# Side-chain edits in a minibinder for a histidine-containing phosphotransfer protein

The target was a histidine-containing phosphotransfer protein from lamiids.

Target sequence: MDIVTQLQKQFIDFSNSLYHEGFLDDQFVQLQKLQDEDNPNFVVEVISLFFEDSEKLVNNLGVALQQPVVDFKQVDAHVHQFKGSSSSIGAQRVKNTCVVFRNFCEEKSLDGCMRCLQQIKQEYFLVKSKLETLFRLERQILEAGGRVPTIA

Starting binder sequence: PKKYQKELFRIGYKGLRDLRWWASDSDLPQEEFDKEADKRADEIYDELDEVLEEAIKDGDPELKEVEKLYDQVYDQIYDAVEDKKEIRRQ

Modelled complex:
Amino acid sequence: MDIVTQLQKQFIDFSNSLYHEGFLDDQFVQLQKLQDEDNPNFVVEVISLFFEDSEKLVNNLGVALQQPVVDFKQVDAHVHQFKGSSSSIGAQRVKNTCVVFRNFCEEKSLDGCMRCLQQIKQEYFLVKSKLETLFRLERQILEAGGRVPTIA
Amino acid sequence: PKKYQKELFRIGYKGLRDLRWWASDSDLPQEEFDKEADKRADEIYDELDEVLEEAIKDGDPELKEVEKLYDQVYDQIYDAVEDKKEIRRQ
Repeated sequence: MDIVTQLQKQFIDFSNSLYHEGFLDDQFVQLQKLQDEDNPNFVVEVISLFFEDSEKLVNNLGVALQQPVVDFKQVDAHVHQFKGSSSSIGAQRVKNTCVVFRNFCEEKSLDGCMRCLQQIKQEYFLVKSKLETLFRLERQILEAGGRVPTIA
Repeated sequence: PKKYQKELFRIGYKGLRDLRWWASDSDLPQEEFDKEADKRADEIYDELDEVLEEAIKDGDPELKEVEKLYDQVYDQIYDAVEDKKEIRRQ
């Protein structure tokens, strides 16, 4: 098996593991289907915006929950934005954590919100690491002269 | 290939992002907030409409998929605006 075929198999296997473990959902597949030879960085472009926004939101959530009097409307607004962006790119675990987080905002439960902040940090940085690995495999395929496989 | 779908996705993603950040920062009274939110949504809808019109004019071979994505993005923006109006009303 040549190097391109080996790398393509690694990419497919790694991608499938991300879906099986629930890091990514079908919305990510739809995003991948938009990428073509004319714009081979489209997925990276979108995901880079997601990383930038997500890290601002994690920081803003931390600051908001450390205030002497917590403004749960402000916290909920940040969580709602995080839910929207994670849904748009198919980050399923982050999205699901946001759903739970919004329930605690509605209940005005500081303890619940603090636990969800820790969980959303874990899930976000884990899926970020997974996506960076996926993009590294993609670059290796391209550098070897291959085509990035379509997961469909 | 997929030129119009990519553009619809970009408009939707960036439009929702900007709308949500604006809504978080706004001090407007409810009635003025609702009007401004609708105005911002209309600007995004205009951008989506321009892309759809161009795809139709070009006879894009994937026009069905372009129309499907247009509808999805349009609905996402509508729902986001209504959600922000409702959150504010509490």

All structures and binding outcomes described here were computed, and none was measured experimentally.

## 1. R20F and S24A

The first variant combined R20F and S24A in the binder's first helix, and predicted affinity increased over the starting design. R20 had rested against target Q81 and G84, whereas F20 met H80 and Q81. Position 24 stayed peripheral, grazing target H78 instead of A77. Neither edit could be credited alone, and both were carried forward in the reference, the best design so far.

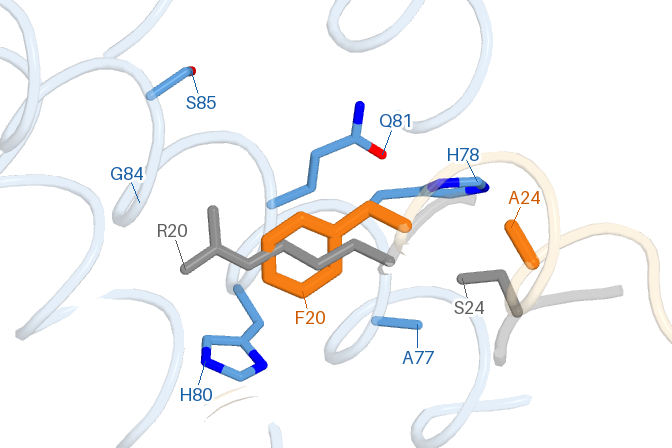
R20F and S24A near target A77, H78, H80 and Q81, with old side chains gray, new ones orange and target residues blue. The close-ups each come from a single predicted structure, whose polar contacts are dashed; the discussion ignores those that don't recur across predictions.

## 2. K2N and Y45F

Pairing K2N in the binder's opening loop with Y45F in its second helix decreased predicted affinity sharply. K2 had lain against target K33 and L34, but the shorter asparagine made no lasting contact, and binder Q5 also lost L34. Binder position 45 had no steady target contact in either form, although an effect on the fold remained possible. Neither edit was kept.

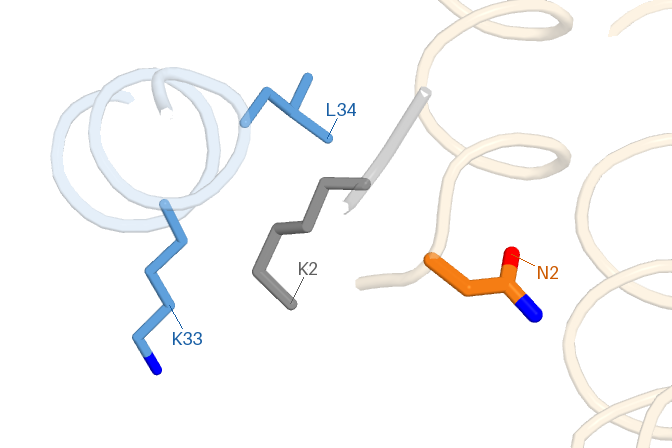
K2N beside target K33 and L34.

## 3. R17K

R17K, in the first helix, caused a large decrease in predicted affinity. Arginine had formed salt bridges with target E52 and D53, while lysine bridged only D53. Binder W21 also lost its hydrogen bond to D53. Positive charge alone was apparently insufficient, perhaps because the broad guanidinium group spans two carboxylates more easily than an amine. R17 stayed.

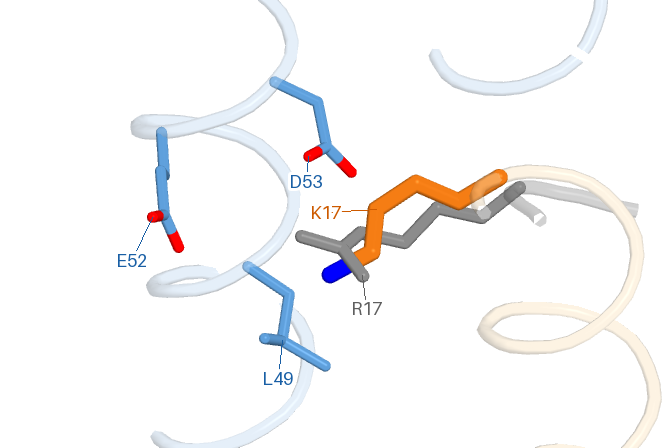
R17K with target L49, E52 and D53.

## 4. R10N and Y13L

Predicted affinity decreased when R10N and Y13L were made together in the first helix. N10 gave up the salt bridge to target E45. Y13 had reached target V46, L49, F50, S85, S88 and I89, of which leucine retained only V46, suggesting that it underfilled this largely nonpolar patch. Either loss could have contributed, and the reference was unchanged.

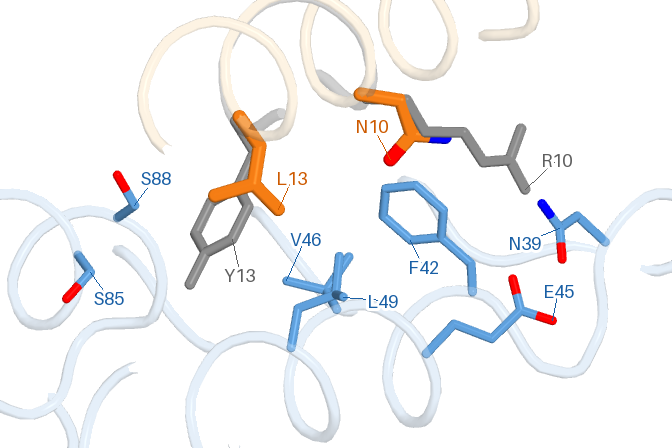
Y13L and R10N near target F42, E45, V46, L49, S85 and S88.

## 5. K6Y and A24E

With K6Y and A24E, at opposite ends of the first helix, predicted affinity increased. Y6 kept lysine's contacts with target L34 and F42 and touched N39, but lost the salt bridge to D36. E24 settled against target H78, which alanine had only grazed, and binder F20 gained L57 and H78 while leaving H80. The pair entered the new reference together.

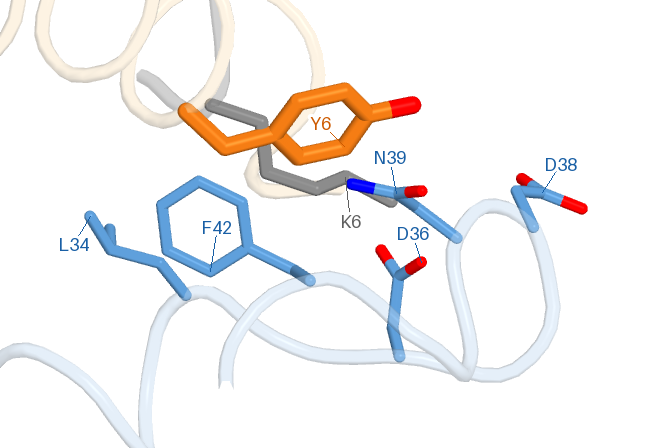
K6Y among target L34, D36, N39 and F42.

## 6. Y13W and W21L

The first-helix edits Y13W and W21L decreased predicted affinity greatly and were discarded. In the reference, Y13 lay among target V46, L49, S85, S88 and I89, while W21 covered K56 and L57 and hydrogen-bonded to D53. The variant could not be placed reliably on the target, so crowding at position 13 and lost coverage at position 21 were only possibilities.

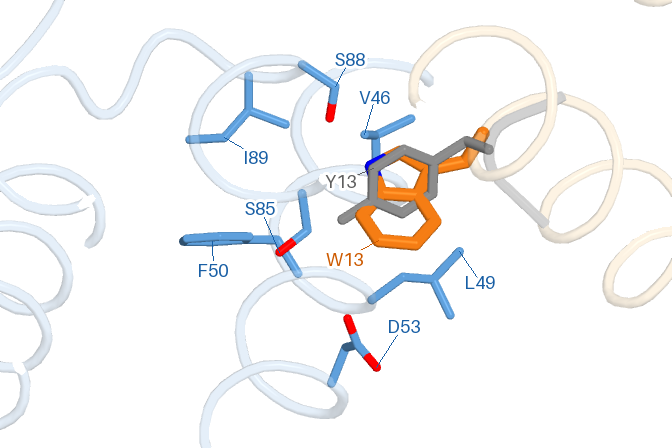
Y13W with target V46, L49, F50, S85, S88 and I89.

## 7. K2V and R10E

K2V with R10E left predicted affinity about the same. Valine preserved the loop's contact with target L34, as a nonpolar side chain might. E10 replaced a salt bridge to target E45 with a nearby like charge, and binder K14 lost its own bridge to E45. Those bridges seemed to matter little, unless valine compensated. The reference was retained.

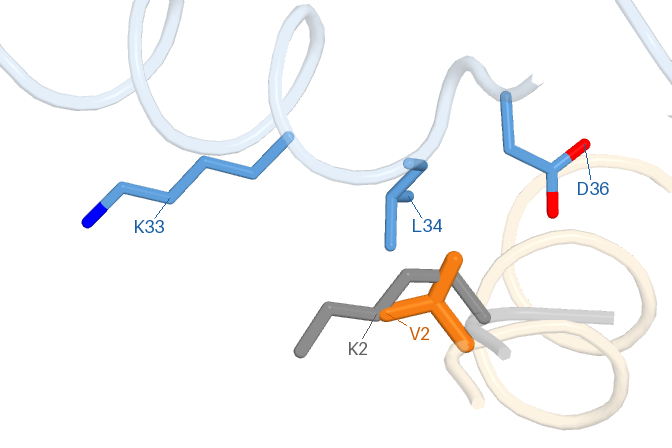
K2V near target K33, L34 and D36.

## 8. F20Y and W21L

A large decrease in predicted affinity followed F20Y and W21L. F20 had contacted target L57, H78 and Q81, but Y20 kept only Q81. L21 merely brushed target K56, lacking both the broad indole ring that had covered L57 and the NH that had bonded to D53. Both neighbors thus lost contacts, and neither edit was adopted.

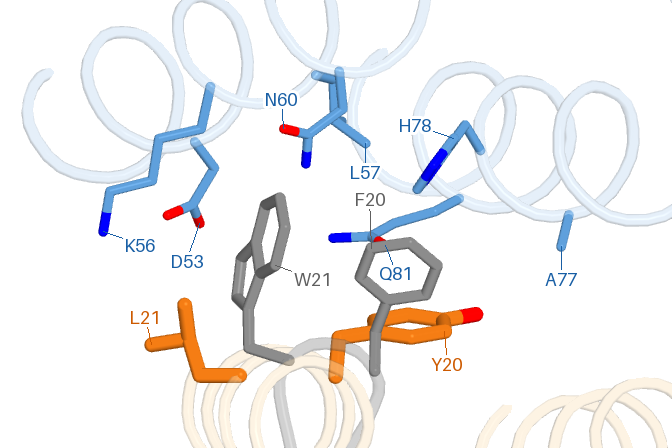
F20Y and W21L facing target D53, K56, L57, H78 and Q81.

## 9. D18L and F20Y

When F20Y was paired with D18L instead, predicted affinity was essentially unchanged. Position 18, also in the first helix, had no steady target contact before or after. Y20 lay against target L57 and Q81 and hydrogen-bonded to H78, although binder E24 lost H78. Tyrosine therefore appeared tolerable, pointing to W21L as the likelier liability in variant 8. The reference stood.

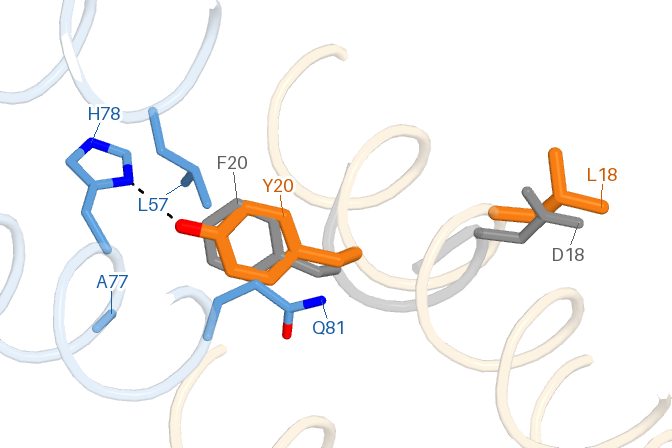
F20Y and D18L, shown with target L57, A77, H78 and Q81.

## 10. L16A and W21L

Combining L16A and W21L in the first helix decreased predicted affinity steeply. Position 16 only grazed target Q81 as either residue, whereas L21 lost all of tryptophan's contacts with D53, K56 and L57. W21L had now accompanied large decreases with three different partners, which implicated it without isolating it. Both edits were dropped.

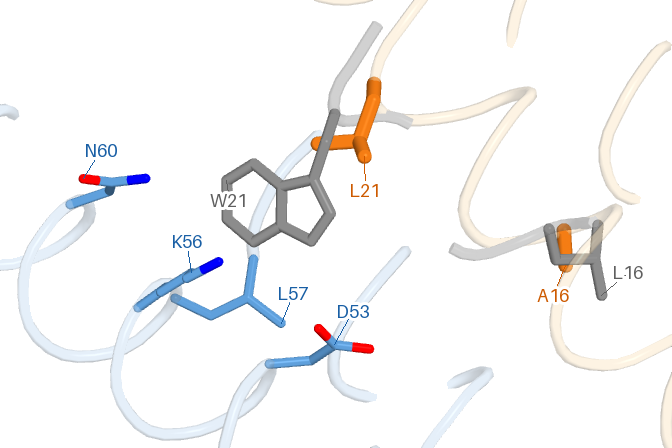
W21L and L16A, shown with target D53, K56, L57 and N60.

## 11. E24A

On its own, E24A produced a large decrease in predicted affinity. Alanine lost the contact with target H78, and a new hydrogen bond from binder D83 to target H80 did not compensate. Glutamate's reach and its polar attraction to histidine may both have mattered. E24 was kept, and now seemed the likelier source of the gain in variant 5.

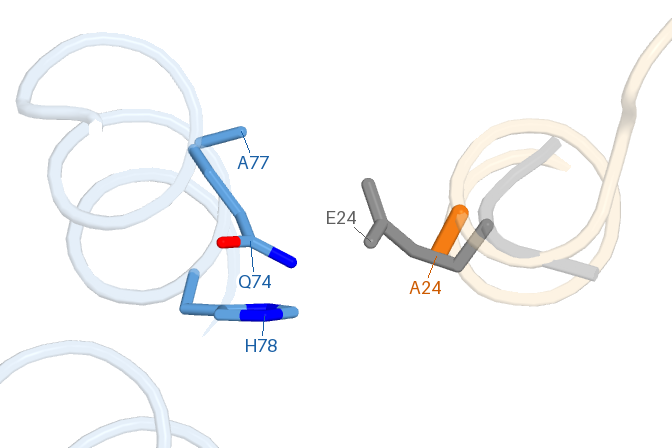
E24A near target Q74, A77 and H78.

## 12. F20R

F20R restored the starting residue, and predicted affinity decreased sharply. Arginine lay along target Q81 and G84, giving up the ring's contacts with L57 and H78. A flat, hydrophobic ring probably suited the space between leucine and histidine better than a flexible, charged chain. This single edit supported a role for F20 in the first variant's gain, and phenylalanine remained.

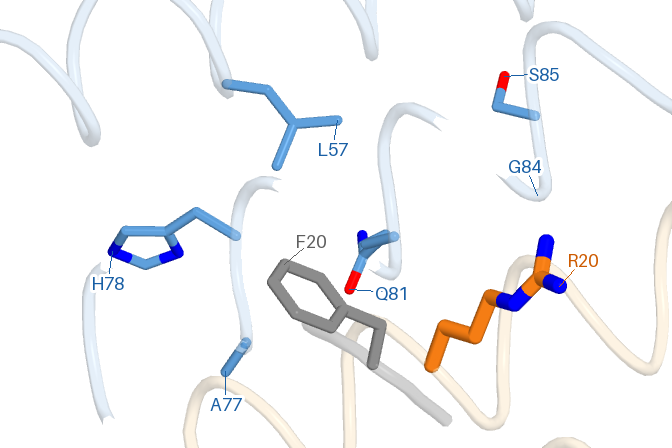
F20R among target L57, H78, Q81 and G84.

## 13. R17Q and W21Y

Predicted affinity decreased greatly with R17Q and W21Y. R17 had bridged target E52 and D53, and W21 had also bonded to D53, so the edits altered two partners of the same aspartate. Glutamine cannot form a salt bridge, but the variant had no dependable modelled position from which to read new contacts. It was set aside.

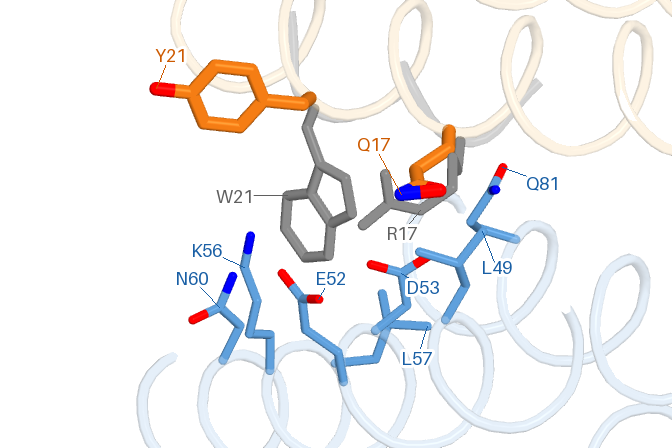
R17Q and W21Y laid onto the reference pose, near target E52, D53, K56 and L57.

## 14. K2Y and I87Y

K2Y in the loop and I87Y in the binder's third helix made no appreciable difference to predicted affinity. Y2 touched target L34, as lysine and valine had. Y87 leaned on target K73, where isoleucine had only skimmed K73 and A77. Extra aromatic surface at these edges apparently offered little, and neither edit was carried forward.

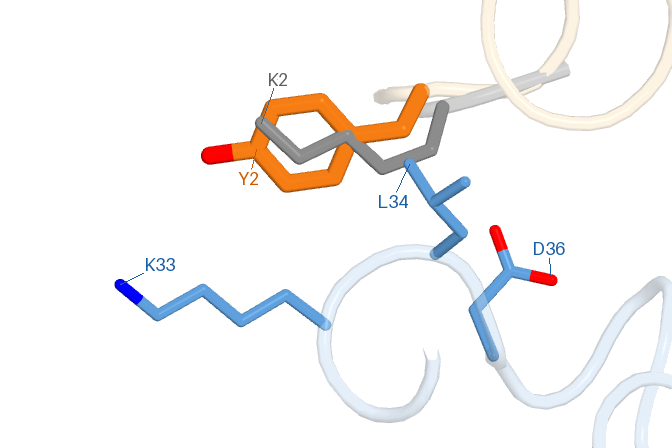
K2Y beside target K33, L34 and D36.

## 15. F9N and Y13F

The variant carrying F9N and Y13F in the first helix showed a large decrease in predicted affinity. F9 had nestled among target L31, L34, F42, V46 and S88, where the small, polar asparagine held no steady contact. F13 retained only target V46 and S85, and the binder shifted. Vacating the hydrophobic patch was a plausible cause, though the missing tyrosine hydroxyl could also have contributed. F9 and Y13 stayed.

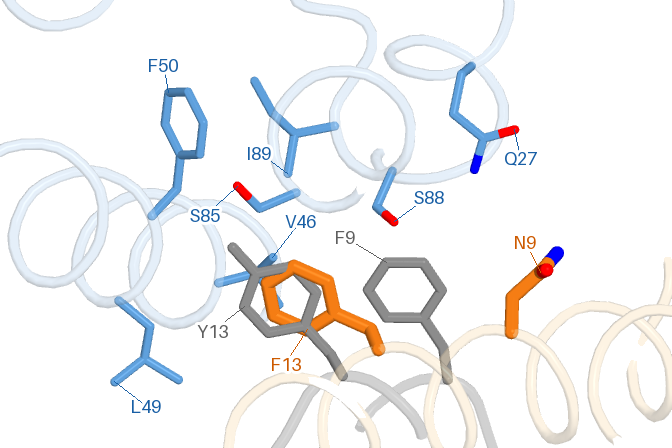
Y13F and F9N near target V46, L49, F50, S85 and S88.

## 16. Y6Q

The single edit Y6Q increased predicted affinity. Glutamine preserved contact with target L34 and F42 while adding hydrogen bonds to D36, N39 and the backbone of L34. Its amide, both donor and acceptor, probably matched this polar target loop better than the bulky ring. Farther along, binder Y13 gained a hydrogen bond to target D53 but lost V46 and S88. This variant became the reference.

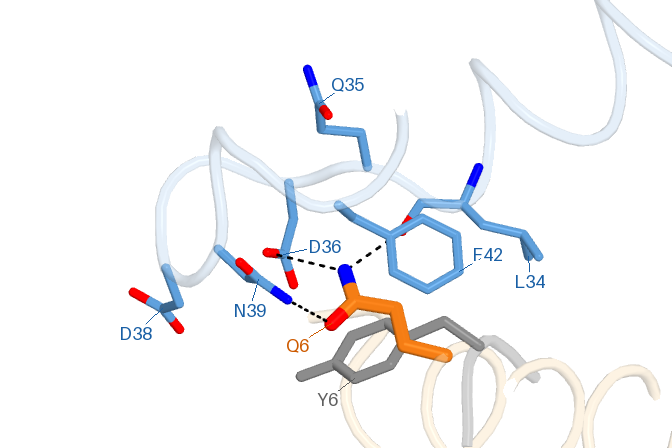
Y6Q among target L34, D36, N39 and F42.

## 17. R10N

Made alone, R10N left predicted affinity roughly level. Asparagine lost the salt bridge to target E45 and only brushed F42 and V46. As in variant 7, the bridge seemed dispensable, perhaps because water competes well for surface charges. Y13L thus became the likelier cause of the decrease in variant 4, although the reference differed. R10 was retained.

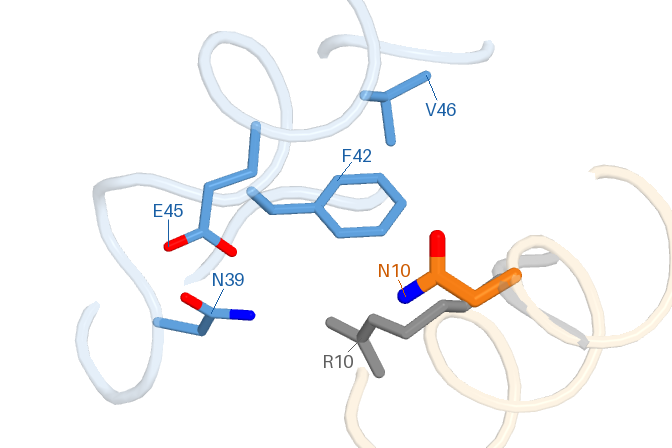
R10N near target F42, E45 and V46.

## 18. F20M

Predicted affinity decreased with F20M. Phenylalanine had touched target L57, A77, H78 and Q81, while methionine reached only Q81. Binder W21 also lost target N60, and binder E24 lost H78. Hydrophobicity alone seemed insufficient, and the tolerance of tyrosine in variant 9 suggested that ring shape mattered. The edit was not kept.

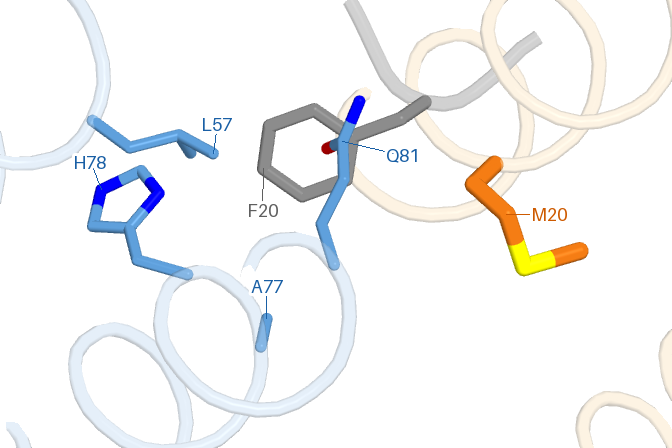
F20M facing target L57, A77, H78 and Q81.

## What the predictions favor

Variant 16 was the best design overall. It differed from the start by K6Q, R20F and S24E, which together gave a large increase in predicted affinity.

Final binder sequence: PKKYQQELFRIGYKGLRDLFWWAEDSDLPQEEFDKEADKRADEIYDELDEVLEEAIKDGDPELKEVEKLYDQVYDQIYDAVEDKKEIRRQ

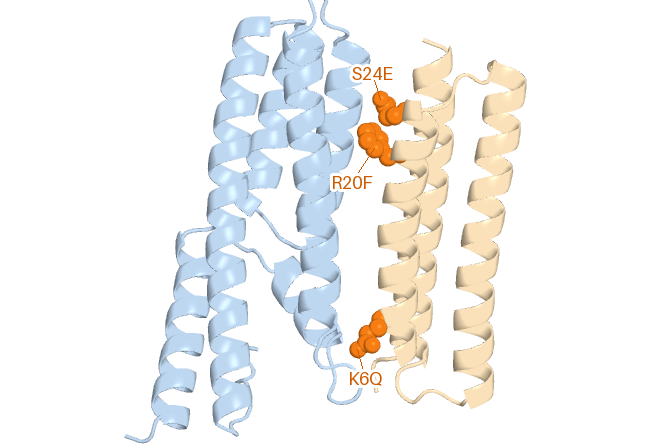
The final complex, with the target pale blue, the binder pale orange and side chains that differ from the start as orange spheres.

The predictions favored an interface carried by the binder's first helix. At one end, they preferred glutamine at position 6, hydrogen-bonding to the target loop around D36 and N39. In the middle, they preferred arginine at position 17 against target D53. At the other end, they preferred an aromatic ring at position 20 between target L57, H78 and Q81, with glutamate at position 24 reaching H78. Single edits supported each of these choices.

Paired edits gave less direct support to F9 on the target's L31, L34, F42 and V46 patch, Y13 beside target L49 and F50, and W21 across target K56 and L57. They also suggested keeping a side chain at binder position 2 that can touch target L34.

The changes to avoid, by these predictions, were replacing the interface rings with nonaromatic side chains, exchanging R17 for lysine and trimming E24 to alanine. The salt bridge to target E45 and added bulk at the edges appeared to count for little.